The target is an Immunity protein 35 domain-containing protein from Streptomyces.

Target sequence: MISEEQARLIAEEFLQESKRPTEPELAINWNRARVKEGILIAPYNSAEFLSTGENQLLDCWPILVDLASGQARFGELEERPFWKGA

Starting nanobody (VHH), numbered sequentially along the chain: QVQLVETGGGLVQPGGSLRLSCTASGFTFSYHYMYWVRQAPGKGLEWLSEIDYRGTDKSYADSVKGRFTISRDNAKNTLYLQMNSLQPDDTAVYFCAKDNPGYFGGLDDLAYWGQGTQVTVSS

The two are predicted to dock like this:
């Protein structure tokens, strides 16, 4: 089991490691992040959108961090009911 | 490049029916939850209905439950709203909207909106 603070750090590192060179600067939307059933759900977008409301990226799959294992990954299509309405 | 185009609005008498369509392009339609919202004159946006990416799970606002039916045809990239038993209070501009996959729902989380189609219910 890792702490929520440790999970947040893992999510940040995962996002930056996963960023492609052609993408703008990315940031996690911590105001929308939450924990459900032992999983940190961390949505992200461009840093510009989160700060100004402009240039929203339209297809950002959330980062899921398992608090038991510390593993991070992007959520997948079939998992959307889990975080939708969380 | 993302486009949502609503059609099917018009003038209808109380008790009448209309079917709205929303044609999508510029994204993978079958990956996204889709929504109908409306804005009546002088009022804010009202969430009406939600449908999951497969078209199997549907939700409705209490104000339209039993009268409106959301559906989708993923082969045609088209979202539908069947509106029955229309009343003057249903007069509004109706918009379809798509989500961003990482967001949890609700009006604040909708990523993109069409331009809308006017529905007017009047005798």

All structures and binding outcomes described here are computed predictions, not measurements.

## Trial 1: Phe104Leu

If Phe104Leu is applied to the binder, predicted binding stays about level with the starting design, which remains the reference. The substitution replaces an aromatic ring in CDR3 with a smaller, branched hydrophobic side chain. Neither design is placed confidently on the target, so there are no dependable contacts to compare.

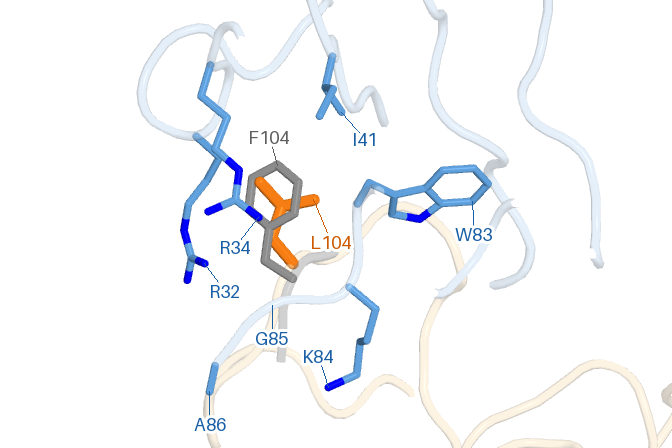
Phe104Leu, with the old side chain in gray, the new one in orange, and target residues including Arg32, Ile41 and Trp83 in blue. Each close-up shows one of several predicted models, with close polar atoms joined by dashes; a bond that most other predictions lack is treated as absent in the text.

## Trial 2: Tyr33Ile

There is reason to expect that Tyr33Ile makes binding weaker than that of the reference. This CDR1 position gives up both its ring and its hydroxyl for a compact aliphatic group. Either loss could matter, but the binding pose is uncertain before and after.

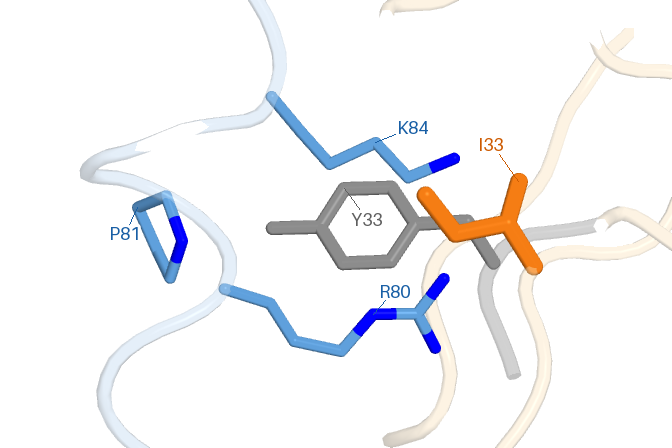
Tyr33Ile, shown with target residues Arg80, Pro81 and Lys84.

## Trial 3: Gly102Leu

With Gly102Leu in CDR3, predicted binding worsens. Leucine adds bulk and restricts a backbone that glycine leaves flexible, which may disfavor a useful loop shape. That inference rests on general chemistry, since neither design has a reliable pose.

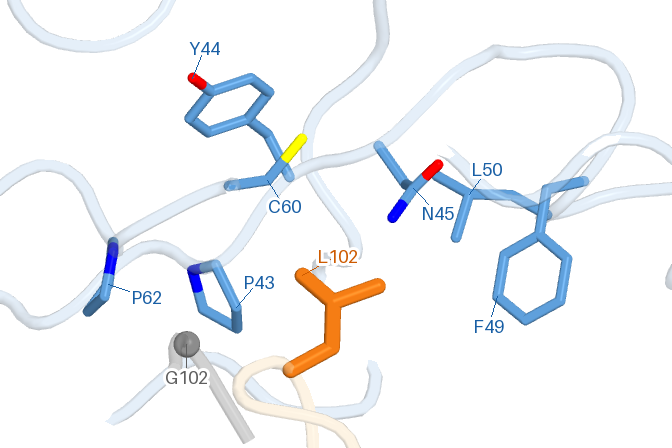
Gly102Leu among target residues including Pro43, Phe49, Leu50 and Cys60.

## Trial 4: Tyr31Trp and Asn100Ser

The variant carrying Tyr31Trp and Asn100Ser is predicted to underperform the reference. It enlarges an aromatic side chain in CDR1 and shortens a polar one in CDR3. Its placement on the target remains unresolved, and the loss cannot be assigned to either substitution.

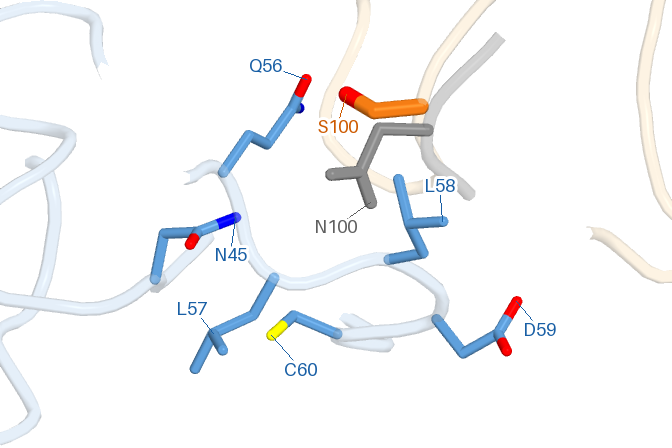
Asn100Ser, with target residues including Gln56, Leu58 and Asp59.

## Trial 5: Tyr35Arg and Tyr53Arg

Against the reference, Tyr35Arg with Tyr53Arg comes out worse in predicted binding. Two tyrosines, in CDR1 and CDR2 respectively, become long, flexible, positively charged residues. Without a trustworthy pose, contacts cannot show whether the added charge or the missing rings are responsible.

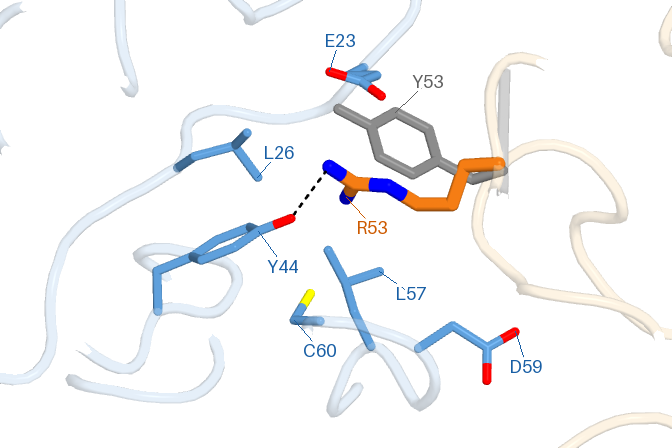
Tyr53Arg, with the old binder laid onto the new pose and target residues including Glu23, Tyr44 and Asp59.

## Trial 6: Tyr31Asp

Variant Tyr31Asp shows essentially no change in predicted affinity and is not carried forward. A short, negatively charged side chain replaces a large aromatic one in CDR1. Because both designs dock ambiguously, this tolerance says little about what the position would need in a defined interface.

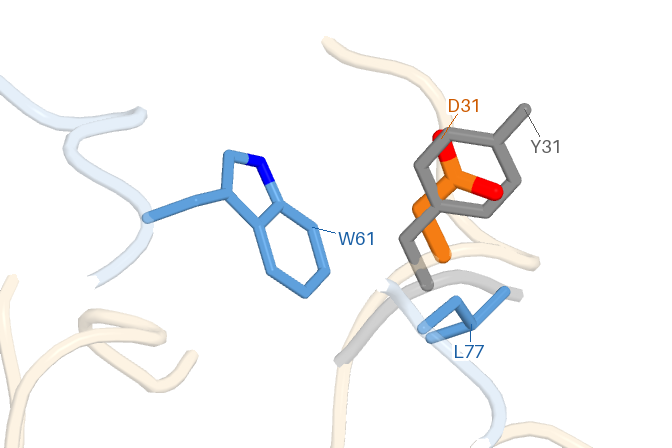
Tyr31Asp, shown with target residues Trp61 and Leu77.

## Trial 7: Tyr33Leu

If the binder takes Tyr33Leu, binding is expected to go down. Again there is no dependable pose to explain why. Leucine and isoleucine both fall short of tyrosine at this CDR1 position, suggesting that hydrophobicity alone does not replace its flat ring or its hydroxyl.

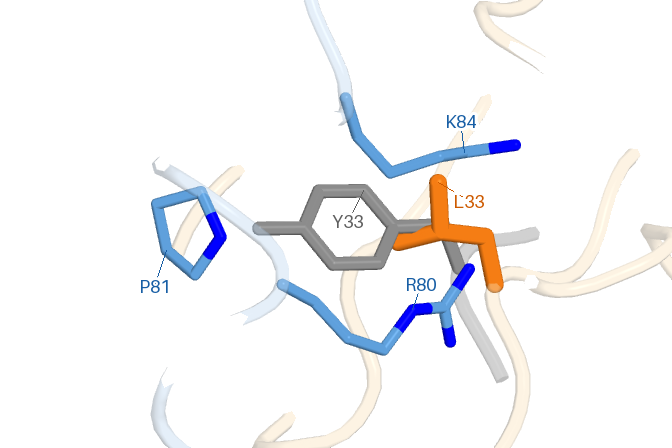
Tyr33Leu, shown with target residues Arg80, Pro81 and Lys84.

## Trial 8: Asn100Ala

Asn100Ala is expected to make binding weaker. Alanine removes an amide from CDR3 that can both donate and accept hydrogen bonds. The amide might support the loop or meet the target, but the modelled complexes are too uncertain to tell.

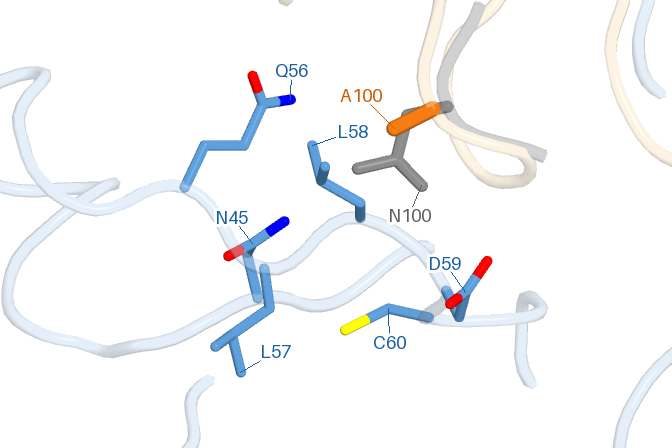
Asn100Ala, with target residues including Asn45, Leu58 and Asp59.

## Trial 9: Tyr31Arg and Pro101Ser

When Tyr31Arg and Pro101Ser are made together, predicted binding worsens. The first puts a positive charge in CDR1, and the second releases the constraint that proline places on the CDR3 backbone. Their effects are not separated, and no settled pose offers an explanation.

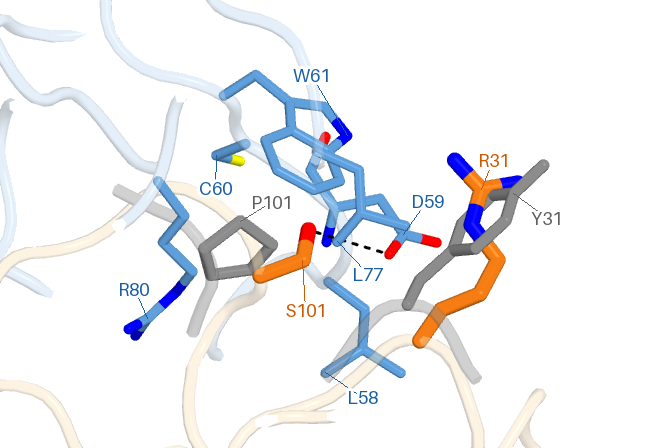
Pro101Ser and Tyr31Arg, with target residues including Trp61, Leu77 and Arg80.

## Trial 10: Lys98Trp

The Lys98Trp variant roughly parallels the reference in predicted binding. Exchanging a positive charge for a large aromatic ring at the base of CDR3 leaves the binder without a clear position on the target. The starting design remains the reference, with none of the substitutions so far retained.

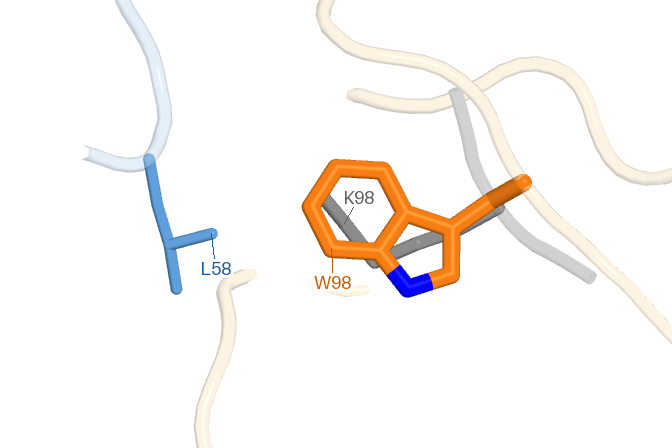
Lys98Trp, shown with target residue Leu58.

## Trial 11: His32Tyr and Phe104Tyr

Against the reference, His32Tyr with Phe104Tyr comes out far better in predicted binding. Both substitutions are carried forward in the new reference, and the binder now has a confidently modelled position on the target.

In CDR1, binder Tyr32 hydrogen-bonds to target Asp59 and rests against both that residue and Trp61. In CDR3, binder Tyr104 hydrogen-bonds to the backbone of target Arg32 and lies among target Arg32, Arg34, Ile41, Trp83 and Ala86. Its own backbone forms a hydrogen bond with that of target Gly85.

Tyrosine plausibly suits both sites because each offers a surface for a ring beside a polar partner for a hydroxyl. This trial alone cannot divide the credit between them.

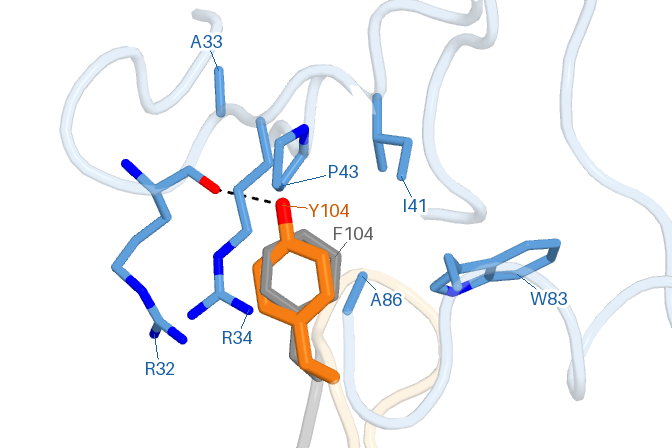
Phe104Tyr among target residues including Arg32, Arg34, Ile41 and Trp83.

## Trial 12: Gly105Met and Ala111Val

The variant combining Gly105Met and Ala111Val shows a loss in predicted affinity against the new reference. Before the substitutions, binder Gly105 only grazes target Arg80 and Lys84, and binder Ala111 makes marginal contact with target Gln56. Afterward, Met105 lies against target Lys84 and Val111 against target Leu58.

Both CDR3 positions gain packing, so the contacts do not explain the loss. The larger side chains may strain the loop, and neither is kept.

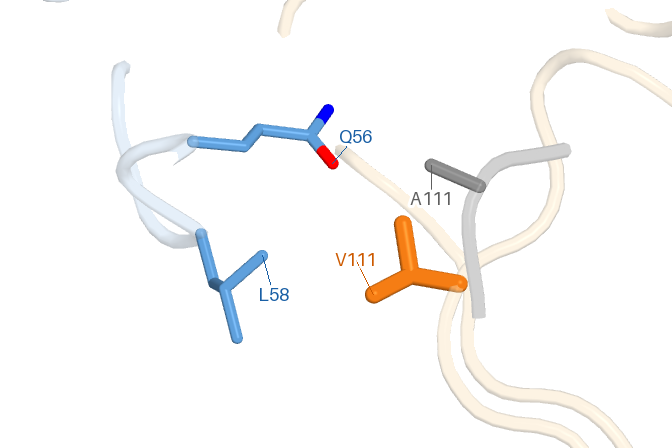
Ala111Val, shown with target residues Gln56 and Leu58.

## Trial 13: Tyr104Phe

If Tyr104Phe is applied to the reference, predicted binding goes down. This reversion removes only the hydroxyl. Phenylalanine still contacts target Arg32, Arg34, Trp83 and Ala86 and keeps the backbone bond with Gly85, but it loses the hydrogen bond to the Arg32 backbone and the contact with Ile41.

The comparison isolates a contribution from the hydroxyl, which probably anchors the ring in its site, and Tyr104 stays. The variant differs from the starting design only by His32Tyr yet still has a defined pose, suggesting that binder Tyr32 contributes too.

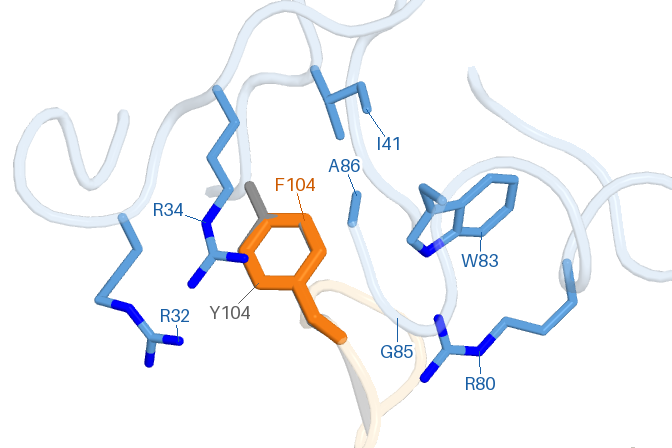
Tyr104Phe, with target residues including Arg32, Ile41, Trp83 and Gly85.

## Trial 14: Tyr35Arg

There is reason to expect that Tyr35Arg makes binding far weaker. In the reference, this CDR1 tyrosine hydrogen-bonds to target Lys84. With arginine, the binder can no longer be placed reliably at all.

A positive charge beside the target's lysine is a likely source of repulsion, and arginine may also fit poorly in the space the ring occupied. Unlike in trial 5, the loss here belongs to this substitution alone.

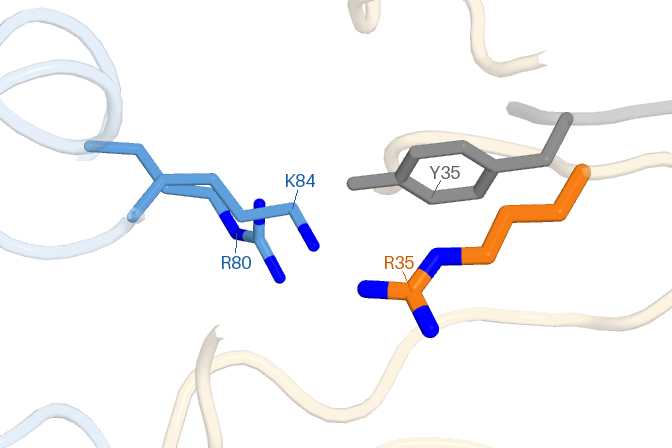
Tyr35Arg, shown with target residues Arg80 and Lys84.

## Trial 15: Pro101Glu and Gly102Arg

With Pro101Glu and Gly102Arg together, predicted binding worsens sharply. In the reference, binder Pro101 sits against target Trp61 and makes a backbone hydrogen bond to target Trp83, while binder Gly102 bonds backbone to backbone with target Cys60. The variant has no dependable pose.

Proline and glycine often shape tight turns, and two long, charged residues may disrupt the CDR3 geometry that these bonds require. Either substitution, or both, could be responsible.

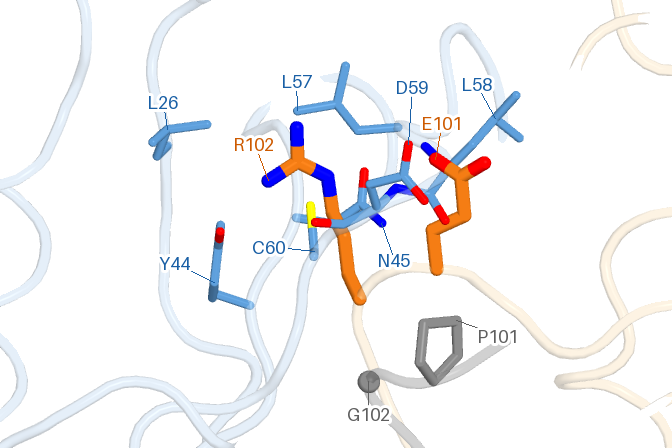
Pro101Glu and Gly102Arg, with the variant laid onto the earlier design's pose and target residues including Tyr44, Asp59 and Cys60.

## Trial 16: Glu50Asp

The Glu50Asp variant is predicted to outperform the reference by a wide margin, and it becomes the new reference. This CDR2 residue forms a salt bridge with target Lys84 both before and after losing one methylene group. Elsewhere, binder Tyr104 gains contact with target Pro43, while binder Tyr35 loses its hydrogen bond to Lys84 but still lies against it.

The shorter acid may hold the lysine in a more favorable geometry, or let CDR3 settle more closely onto the target. These modest contact changes do not fully explain so large a gain.

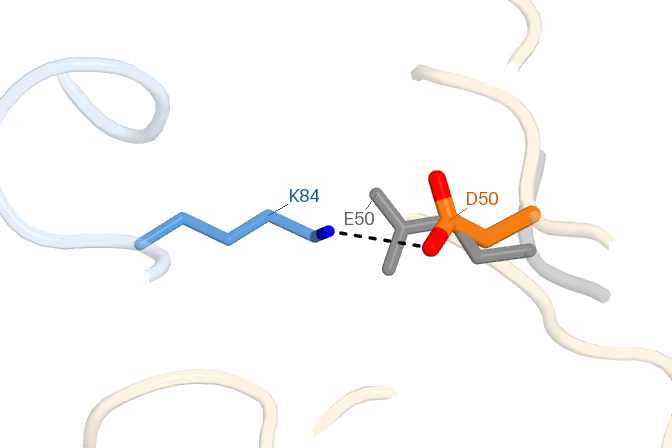
Glu50Asp, shown with target residue Lys84.

## Trial 17: Tyr103Ile

Against the reference, Tyr103Ile comes out far worse in predicted binding and is not kept. Binder Tyr103, in CDR3, hydrogen-bonds to target Asn29, packs against target Arg32 and Pro43, and uses its backbone to bond with target Arg80 and Trp83. Isoleucine retains only the backbone bond to Arg80. The neighboring binder Tyr104 also loses its backbone bond with target Gly85.

A short, beta-branched side chain apparently cannot span the same site, and the lost backbone bonds suggest that the disturbance spreads along the loop.

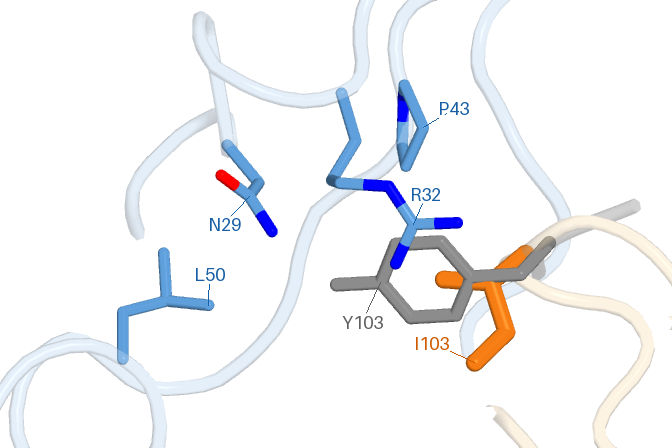
Tyr103Ile, shown with target residues Asn29, Arg32, Pro43 and Leu50.

## The final design

The best design overall comes from trial 16 and carries His32Tyr, Glu50Asp and Phe104Tyr. It is predicted to bind far better than the starting design, with a confidently modelled interface.

Final sequence: QVQLVETGGGLVQPGGSLRLSCTASGFTFSYYYMYWVRQAPGKGLEWLSDIDYRGTDKSYADSVKGRFTISRDNAKNTLYLQMNSLQPDDTAVYFCAKDNPGYYGGLDDLAYWGQGTQVTVSS

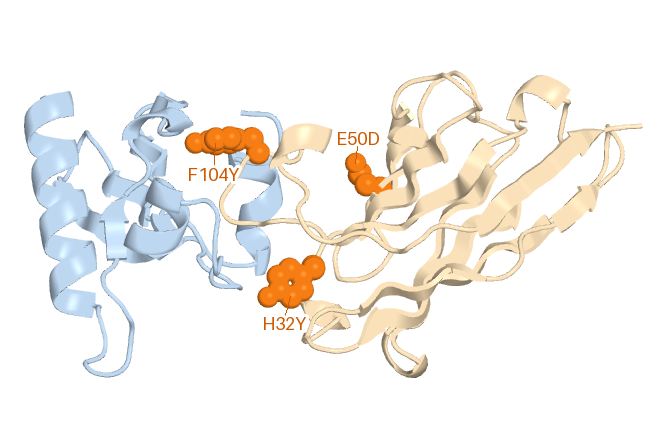
The whole final complex, with the target in pale blue, the binder in pale orange and the side chains that differ from the start as orange spheres.

## What the predictions favor

The predictions favor tyrosines at binder positions 103 and 104, where the rings pack around target Arg32 and Pro43 and the hydroxyls reach Asn29 and the Arg32 backbone. They also favor keeping the preceding Pro101 and Gly102, whose backbones bond to the target. In CDR1, binder Tyr32 supplies a hydrogen bond to target Asp59, and binder Tyr33 rests against target Arg80 and Lys84.

The target's positive charges are met by acids on the binder: Asp50 pairs with Lys84, Asp99 with Arg80 and Asp109 with Arg32. Length matters at position 50, where aspartate is strongly preferred to glutamate, while the other two acids are untested. Further packing comes from binder Tyr31 and Tyr53 on target Leu77, and from binder Val2 and Tyr112 on target Leu58.

The predictions disfavor arginine at binder position 35, isoleucine or leucine at 33, isoleucine at 103 and loss of the hydroxyl at 104. They also argue against replacing the proline and glycine pair with long, charged residues, or enlarging positions 105 and 111 together, even though that adds packing.